The target is the bacterial large ribosomal subunit protein uL30: MSEERRQDPVRKIRVQYYRSAIGRSKHQKRIIRSMGFTKLNQIIEQPDTPAIRGAIAKVPHLLRIVE

The starting binder is a nanobody (VHH): QVQLVESGGGMVQPGGSLRLSCAASGFNFNHGQMSWVRRAPGKGPEWVSTILALIDIISYADSVKGRFTISRDNAKNTLYLQMNSLKPEDTALYYCARYTPDSNGSGDFHWGQGTQVTVSS

Folding the sequences together gives this model.
């Protein structure tokens, strides 16, 4: 049961935390944390949804989509 | 241990309404992303809605915009999907899902058992 349900409902995109949030606002740091980043330069797959793209767009100077 | 239990499904006429609930445990409900996903007969999974809990960013699939509303109650660790103006095309097994990135930068959806919604004409 669980294995079939795990088929991805959306494509994933690779997102990189490429610049440090040190010295940035609390809101910007929350965005980084909410997406699961714990280390600078970390790349994390995220579901390609408008919510995720909207979060990235709020901090384009800290997060980028990578190929 | 992520556990998700959906409820509130049933049979309704076209134009009707239902509210789905998802009881969640085993993770910090106030953080991360939660989604509703549905699987219609003969089709693969279809993303319906996502909420990023910490920052309250919400999105919907075009097919449900204006009719469905995702919400949450942090005190009850419960995610909701209010479904209005239901159509036969909304007939599906509805799953609550949690996306959890892993330490290697991949990630997985965790699913509940699903709750059936049937909109019959």
């Amino acid at each position: 049961m669980s294995e079939e349900r795990r088929q991805d409902p959306v494509r994933k995109i690779r997102v990189q935390y490429y610049r440090s949030a040190i010295g940035r606002s609390k809101h910007q740091k929350r965005i980084i944390r909410s997406m699961g980043f714990t280390k600078l330069n970390q790349i994390i797959e995220q579901p390609d949804t408008p919510a995720i793209r909207g979060a990235i767009a709020k901090v384009p100077h800290l997060l980028r989509i990578v190929e | 241990q992520v556990q998700l239990v959906e409820s509130g499904g049933g049979m309704v006429q076209p134009g009707g309404s239902l509210r789905l609930s998802c009881a969640a445990s085993g993770f910090n409900f106030n953080h991360g992303q939660m989604s509703w996903v549905r699987r219609a007969p003969g089709k693969g999974p279809e993303w319906v809605s996502t909420i990023l809990a910490l920052i309250d960013i919400i999105s919907y699939a075009d097919s449900v915009k204006g009719r469905f509303t995702i919400s949450r109650d942090n005190a009850k660790n419960t995610l909701y999907l209010q479904m209005n103006s239901l159509k036969p095309e909304d007939t599906a097994l509805y799953y609550c899902a949690r996306y959890t990135p892993d330490s290697n930068g991949s990630g997985d959806f965790h699913w509940g058992q699903g709750t059936q919604v049937t909109v019959s004409s």

Residues are numbered sequentially along each chain, not by an antibody scheme. The site spans a target loop around Pro9, strands carrying Lys12 and Ile44 to Pro47, and helices around Arg30 and Ala51. The nanobody's framework covers the loop, CDR3 lies along the strands, CDR2 meets the helices, and CDR1 reaches target Gln46 and Pro47.

All structures here are predictions, and every effect on binding is computed from them rather than measured. Each round edits the running best, initially the starting design.

## Round 1

How does Y99K/G107E, a pair of CDR3 edits, affect the design?

It is predicted to bind worse and is set aside. Binder Tyr99 lies against target Lys12, Glu45, Gln46 and Pro47. Lysine keeps its hydrogen bond to the Glu45 backbone but loses the packing with Lys12 and Glu45. Binder Glu107 drops glycine's backbone bond to target Lys12, and binder Gly105 loses its bond to target Glu45. CDR3 seems to loosen, though either edit could be responsible.

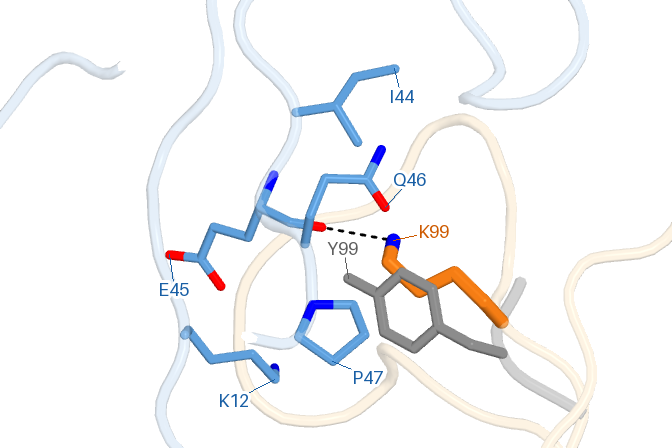
Y99K, with the old side chain gray, the new one orange, and target Lys12 and Ile44 to Pro47 blue. Throughout, dashed lines are the polar contacts of just the one model drawn; the text goes by what most predictions agree on, which may be fewer bonds.

## Round 2

What happens when Q33Y puts an aromatic ring in CDR1?

The edit is computed to be unfavorable, so glutamine stays. Binder Tyr33 still hydrogen-bonds to target Gln46 and touches Pro47, and it also reaches Met35 and Ile52. Binder Leu52, however, loses target Ala51. The ring may crowd neighboring CDR2 enough to outweigh its added contacts.

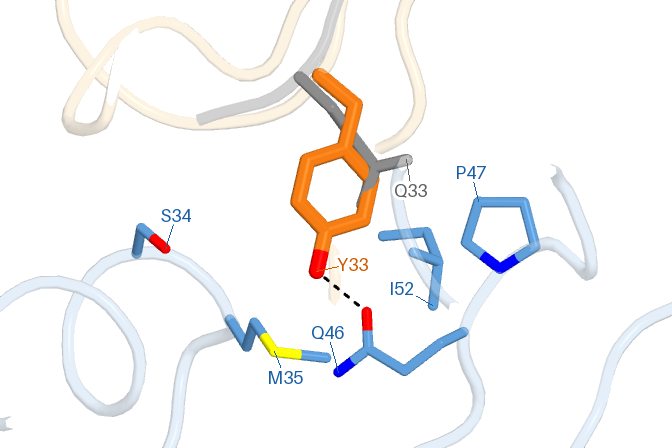
Q33Y beside target Met35, Gln46, Pro47 and Ile52.

## Round 3

Does reversing a CDR3 charge with D108R matter?

Predicted binding is about the same, and the edit is not kept. Neither aspartate nor arginine at binder position 108 holds a steady contact with the target, which probably explains the indifference.

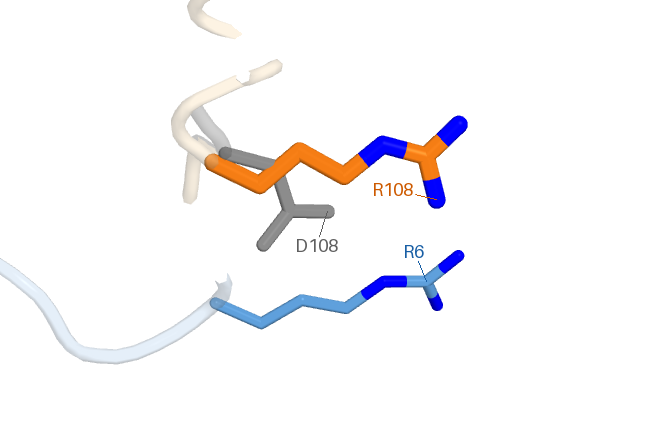
D108R with target Arg6.

## Round 4

What follows from Q33G/F109L, in CDR1 and CDR3?

The variant is predicted to bind far worse and is dropped. It cannot be placed reliably on the target, so its contacts are unknown. In the running best, binder Gln33 bonds to target Gln46, while binder Phe109 rests against target Pro9 and Pro47. Shrinking both plausibly removes a polar anchor along with a flat surface suited to proline rings.

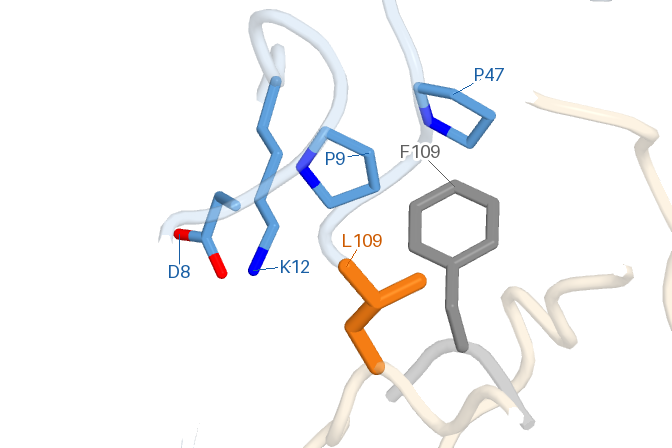
F109L near target Asp8, Pro9, Lys12 and Pro47.

## Round 5

How does Q33T/D108Y compare with the running best?

This pair is computed to be unfavorable and is left behind. Binder Thr33 only grazes target Ile52, apparently too short to reach Gln46 and Pro47 as glutamine does. Binder Tyr108 just brushes target Lys12, and binder Pro101 leaves target Ile44. The missing hydrogen bond to Gln46 is a likely cost, but neither edit is tested alone.

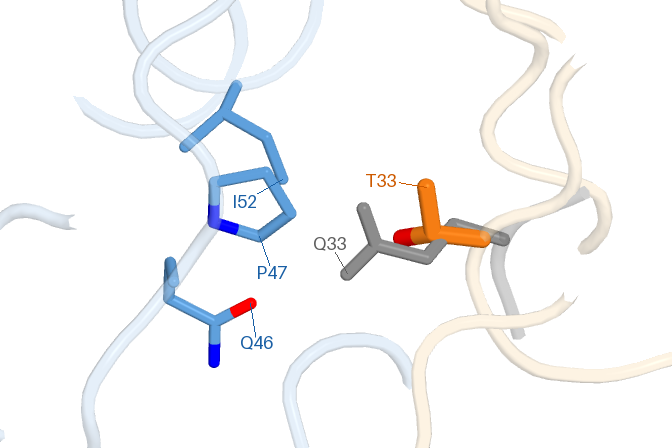
Q33T with target Gln46, Pro47 and Ile52.

## Round 6

What do the adjacent CDR3 edits G107I/D108E do?

The design is predicted to bind worse, and neither edit stays. Binder Ile107 contacts target Lys12, Glu45 and Gln46, and its backbone bonds to Glu45 instead of Lys12. Meanwhile binder Tyr99 gives up target Glu45 and Gln46 and engages Asp8. This suggests that the new side chain competes with the tyrosine for the same stretch of strand.

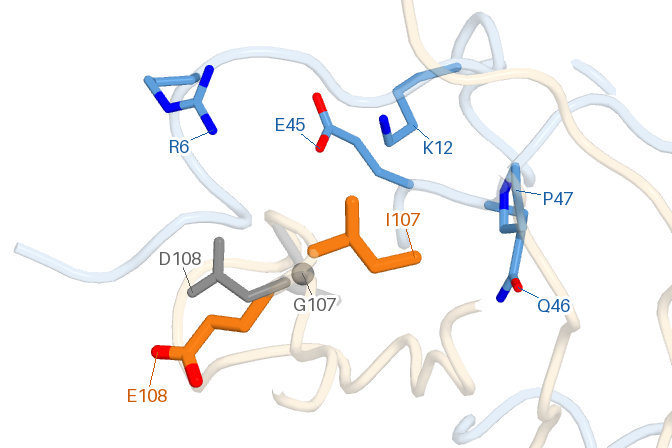
G107I/D108E with target Arg6, Lys12 and Glu45 to Pro47.

## Round 7

In CDR2, what is the effect of I57R?

It is computed to be favorable and becomes part of the running best. Binder Ile57 touches Ala51, Ala55 and Lys58 on a target helix, whereas arginine lies along Gly54 and Ala55. Its long side chain may fit the shallow surface these small residues leave. It also brings a positive charge near target Lys58, so the contacts do not fully explain the gain.

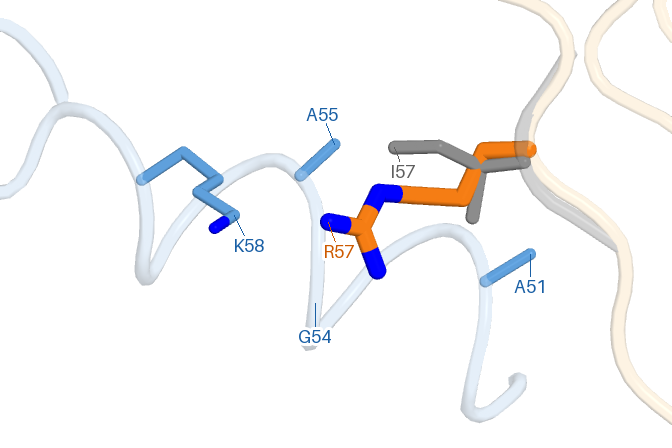
I57R beside target Ala51, Gly54, Ala55 and Lys58.

## Round 8

With binder Arg57 in place, how does S59Y/G105S fare?

It is predicted to bind far worse and is discarded. In CDR2, binder Ser59 sits against target Pro50 and bonds to the Ala51 backbone, while tyrosine keeps only a contact with Ala51. In CDR3, serine at 105 loses glycine's backbone-to-backbone bond with target Glu45. Each position gives up a hydrogen bond, so both may contribute.

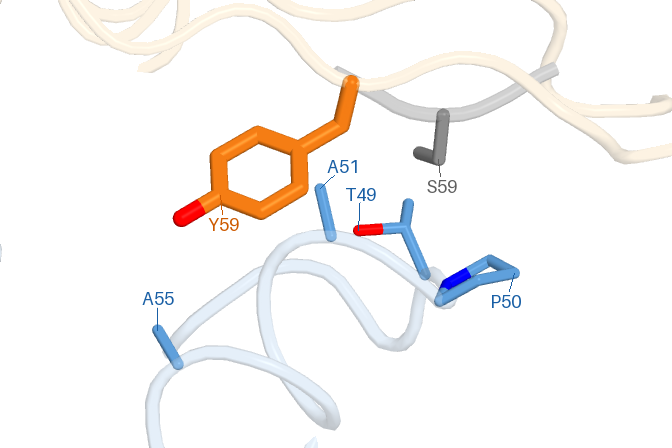
S59Y near target Thr49, Pro50, Ala51 and Ala55.

## Round 9

What does a larger CDR3 side chain, S106Y, change?

The edit is computed to be roughly neutral, so serine remains. Binder Ser106 makes only glancing contact with target Glu45, and tyrosine lies more fully against it. A ring beside a flexible, charged side chain may simply offer little.

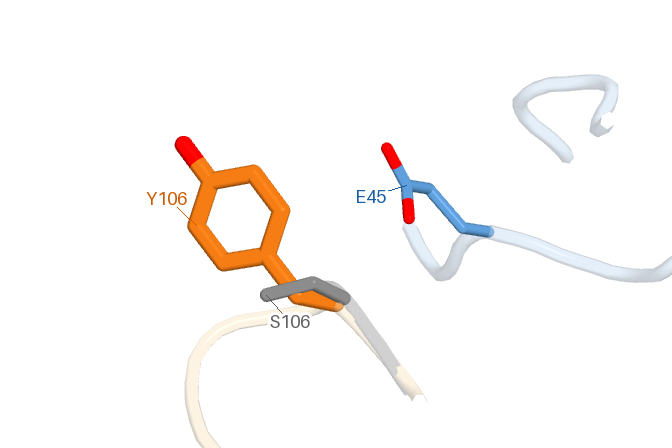
S106Y beside target Glu45.

## Round 10

How does the design respond to D102G in CDR3?

It is predicted to bind about as well, and the running best is unchanged. Binder residue 102 only skims target Ile44 as either aspartate or glycine, suggesting that its side chain does little at the interface.

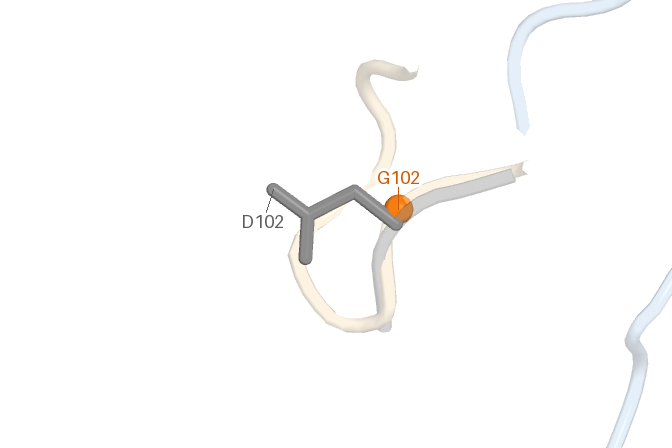
D102G, with no target residue close enough to be drawn.

## Round 11

What comes of S59V in CDR2?

The edit is computed to be strongly unfavorable and is not kept. Binder Val59 still touches target Pro50 and Ala51, but it has no hydroxyl, and the bond to the Ala51 backbone disappears. Tyrosine also loses that bond in round 8, so the position appears to need a hydroxyl on a short side chain.

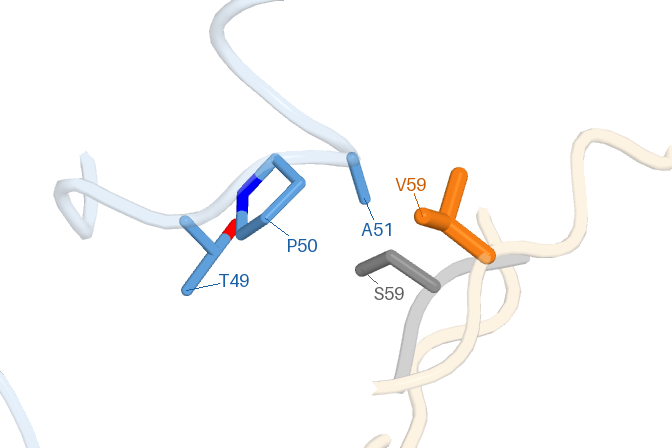
S59V with target Thr49, Pro50 and Ala51.

## Round 12

Where does the CDR3 pair T100A/F109Y leave the design?

It is predicted to bind better, and both edits carry forward. Binder residue 100 has no lasting target contact before or after. Binder Phe109 touches target Asp8, Pro9 and Pro47, while tyrosine keeps only Pro9. Elsewhere, binder Ile55 gains target Ser34 and binder Tyr99 gains target Lys12. The loops may settle differently, but the contacts give no clear explanation, and neither edit can take the credit alone.

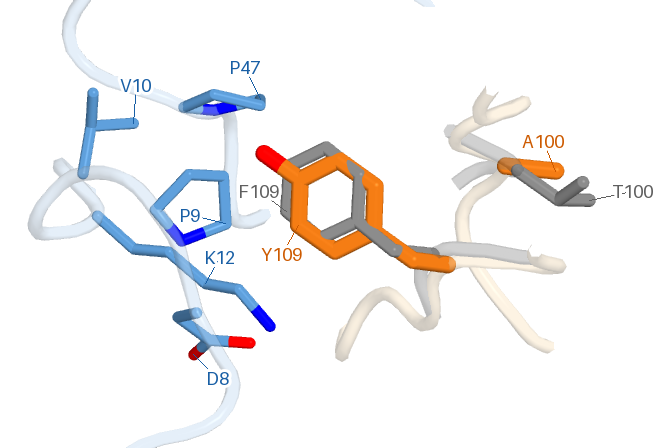
T100A/F109Y with target Asp8, Pro9, Val10, Lys12 and Pro47.

## Round 13

What happens when Q33Y/G107H adds rings to CDR1 and CDR3?

Predicted binding is far worse, and the pair is dropped. No dependable arrangement of the complex emerges. Before the edits, binder Gln33 bonds to target Gln46 and the binder Gly107 backbone bonds to target Lys12. Q33Y is unfavorable alone in round 2, and histidine may add crowding beside the strands.

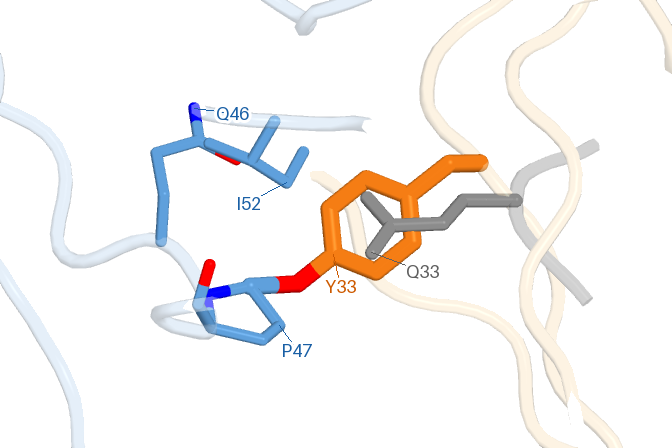
Q33Y near target Gln46, Pro47 and Ile52.

## Round 14

Does a positive charge in CDR3, from S106R, make a difference?

Computed binding is essentially unchanged, and serine stays. Arginine could in principle pair with target Glu45, yet binder Arg106 hardly meets it, just like serine. Together with round 9, this suggests a tolerant position at the rim of the interface.

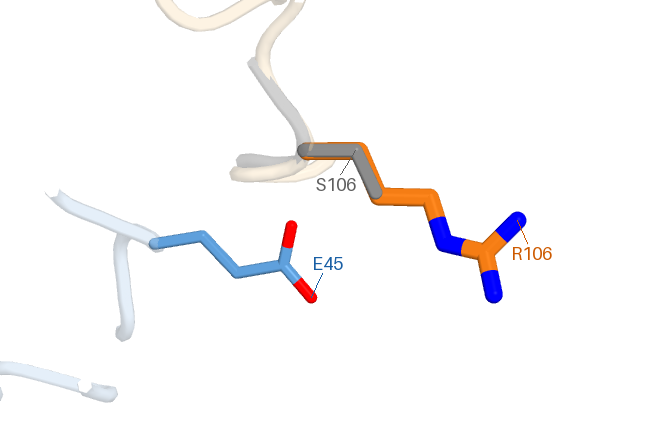
S106R with target Glu45.

## Round 15

At the start of CDR2, what does T50Y do?

The variant is predicted to bind far worse, so threonine is retained. Binder Thr50 lightly touches target Thr49 and Ala51, while tyrosine presses against both, plus Pro47 and Ile52. Binder Gln33 loses target Pro47 and gains a bond to the Ser34 backbone, and binder Leu52 loses target Ala51. The ring probably wins its contacts by displacing its neighbors.

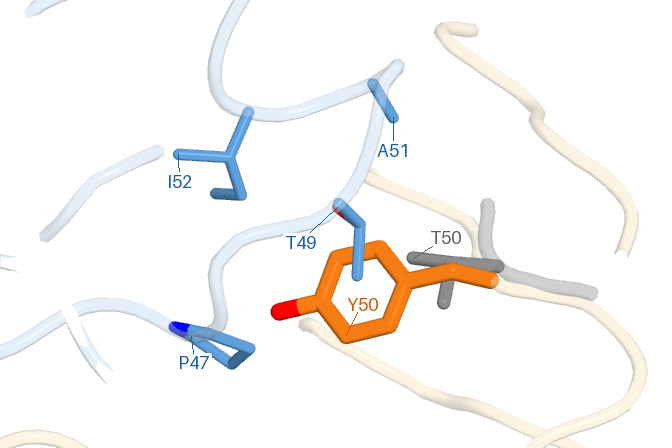
T50Y among target Pro47, Thr49, Ala51 and Ile52.

## Round 16

How does A53L/P101V, in CDR2 and CDR3, turn out?

The pair is computed to be favorable and joins the running best. Binder residue 53 makes no stable target contact in either form, and binder Val101 touches target Ile44 as proline does. The binder Gly107 backbone gains a bond to target Glu45, although binder Asp108 nears the like-charged target Asp8 and binder Arg57 loses its packing with target Lys58. Valine may let CDR3 follow the strand more closely, but the two edits are not separated.

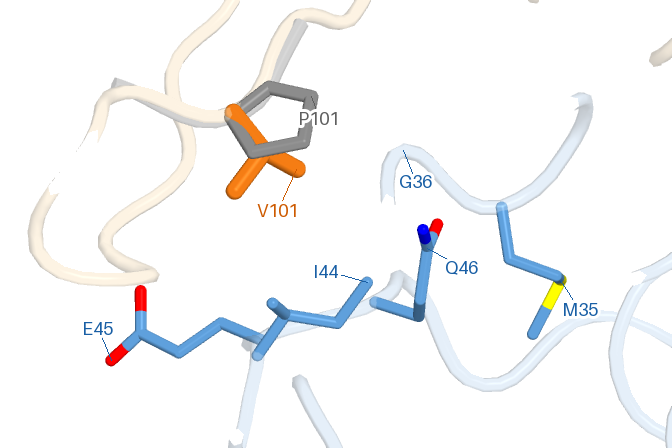
P101V near target Met35, Gly36 and Ile44 to Gln46.

## Round 17

What is the result of R57Y/G107R, in CDR2 and CDR3?

It is computed to be strongly unfavorable and is set aside. The modelled placement is too uncertain to read contacts from. In the running best, binder Arg57 lies along target Ala51, Gly54 and Ala55, and the binder Gly107 backbone bonds to target Lys12 and Glu45. Every replacement of this glycine so far accompanies a decline, hinting at limited room, though each comes with a second edit.

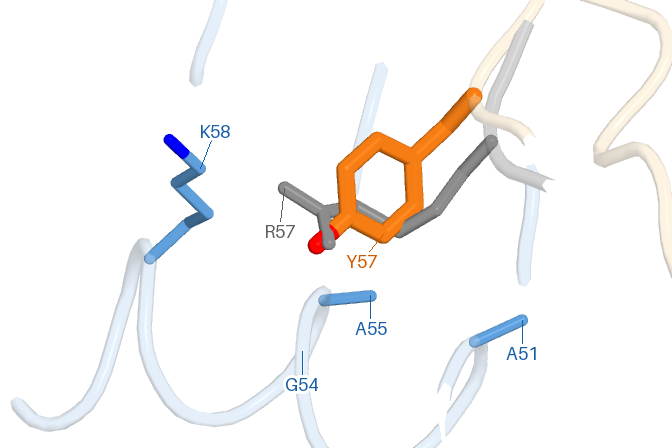
R57Y with target Ala51, Gly54, Ala55 and Lys58.

## Round 18

What happens when Y99L trades an aromatic CDR3 side chain for an aliphatic one?

The design is predicted to bind far worse, and tyrosine stays. Binder Leu99 keeps target Gln46 and Pro47 but loses Lys12 and Glu45, including the hydrogen bond to the Glu45 backbone. New CDR2 contacts with the target helices do not compensate. Hydrophobicity alone seems insufficient, and the reach and breadth of tyrosine probably matter.

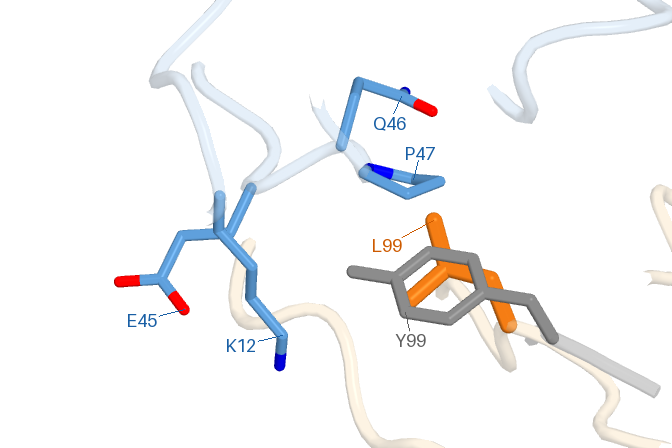
Y99L beside target Lys12, Glu45, Gln46 and Pro47.

## Round 19

How does L54E/Y99K, which adds charges to CDR2 and CDR3, compare?

It is predicted to bind far worse and is not kept. The prediction yields no trustworthy binding geometry. Binder Leu54 had lain against target Arg30, Arg33 and Ser34. Glutamate might seem a match for those arginines, but it sacrifices a nonpolar surface suited to their aliphatic stems. Y99K also removes the ring that spans the strands, so the cost cannot be assigned to one edit.

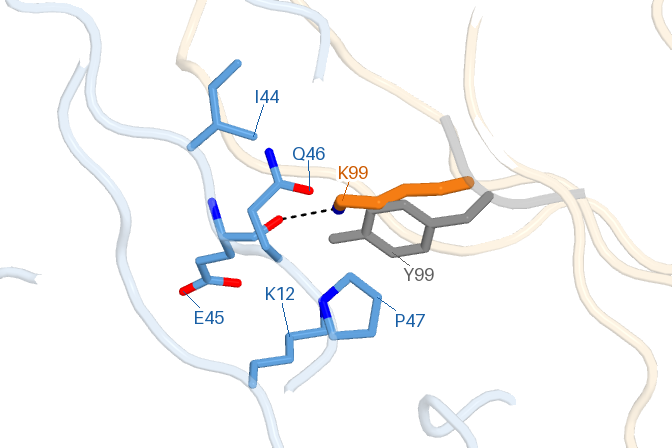
Y99K with target Lys12 and Ile44 to Pro47.

## The overall best design

The best variant carries A53L/I57R/T100A/P101V/F109Y and is predicted to bind far better than the start, with a confidently modelled interface.

Its sequence is: QVQLVESGGGMVQPGGSLRLSCAASGFNFNHGQMSWVRRAPGKGPEWVSTILLLIDRISYADSVKGRFTISRDNAKNTLYLQMNSLKPEDTALYYCARYAVDSNGSGDYHWGQGTQVTVSS

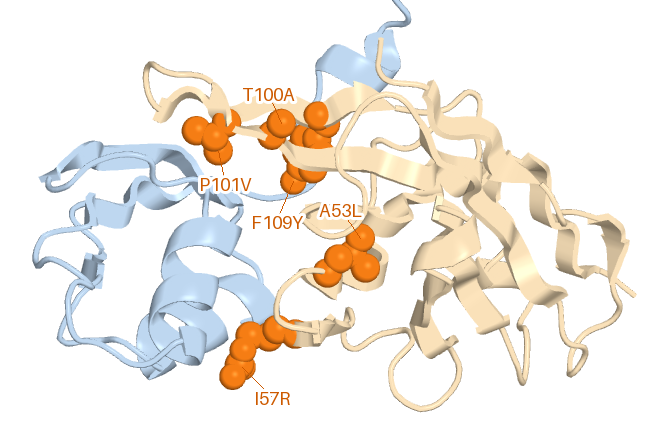
The whole final complex, with the target pale blue, the binder pale orange and the side chains that differ from the start as orange spheres.

## What this target wants from a binder

Along the target strands, the predictions favor a close-lying CDR3. Binder Tyr99 spans target Lys12 and Glu45 to Pro47, binder Val101 meets target Ile44, and binder Gly105 and Gly107 supply backbone hydrogen bonds. Nearby, they favor polar side chains of matching length: binder Gln33 for target Gln46, and binder Ser59 for the target Ala51 backbone.

Nonpolar and aromatic side chains carry much of the rest. Binder Val37, Pro45, Tyr109 and Trp111 surround target Pro9, and binder Trp47 covers target Val10, Thr49 and Pro50, although no edit tests these framework residues. Binder Leu52, Leu54 and Ile55 lie on the helices, where arginine is preferred to isoleucine at binder position 57. T100A/F109Y and A53L/P101V are supported only as pairs.

The predictions argue against bulky rings at binder positions 33 and 50, against replacing Ser59 or Tyr99 and, less certainly, against adding side chains at 105 and 107. Single edits at binder positions 102, 106 and 108 change little. Above all, they disfavor adding contacts at the expense of existing hydrogen bonds and neighboring packing.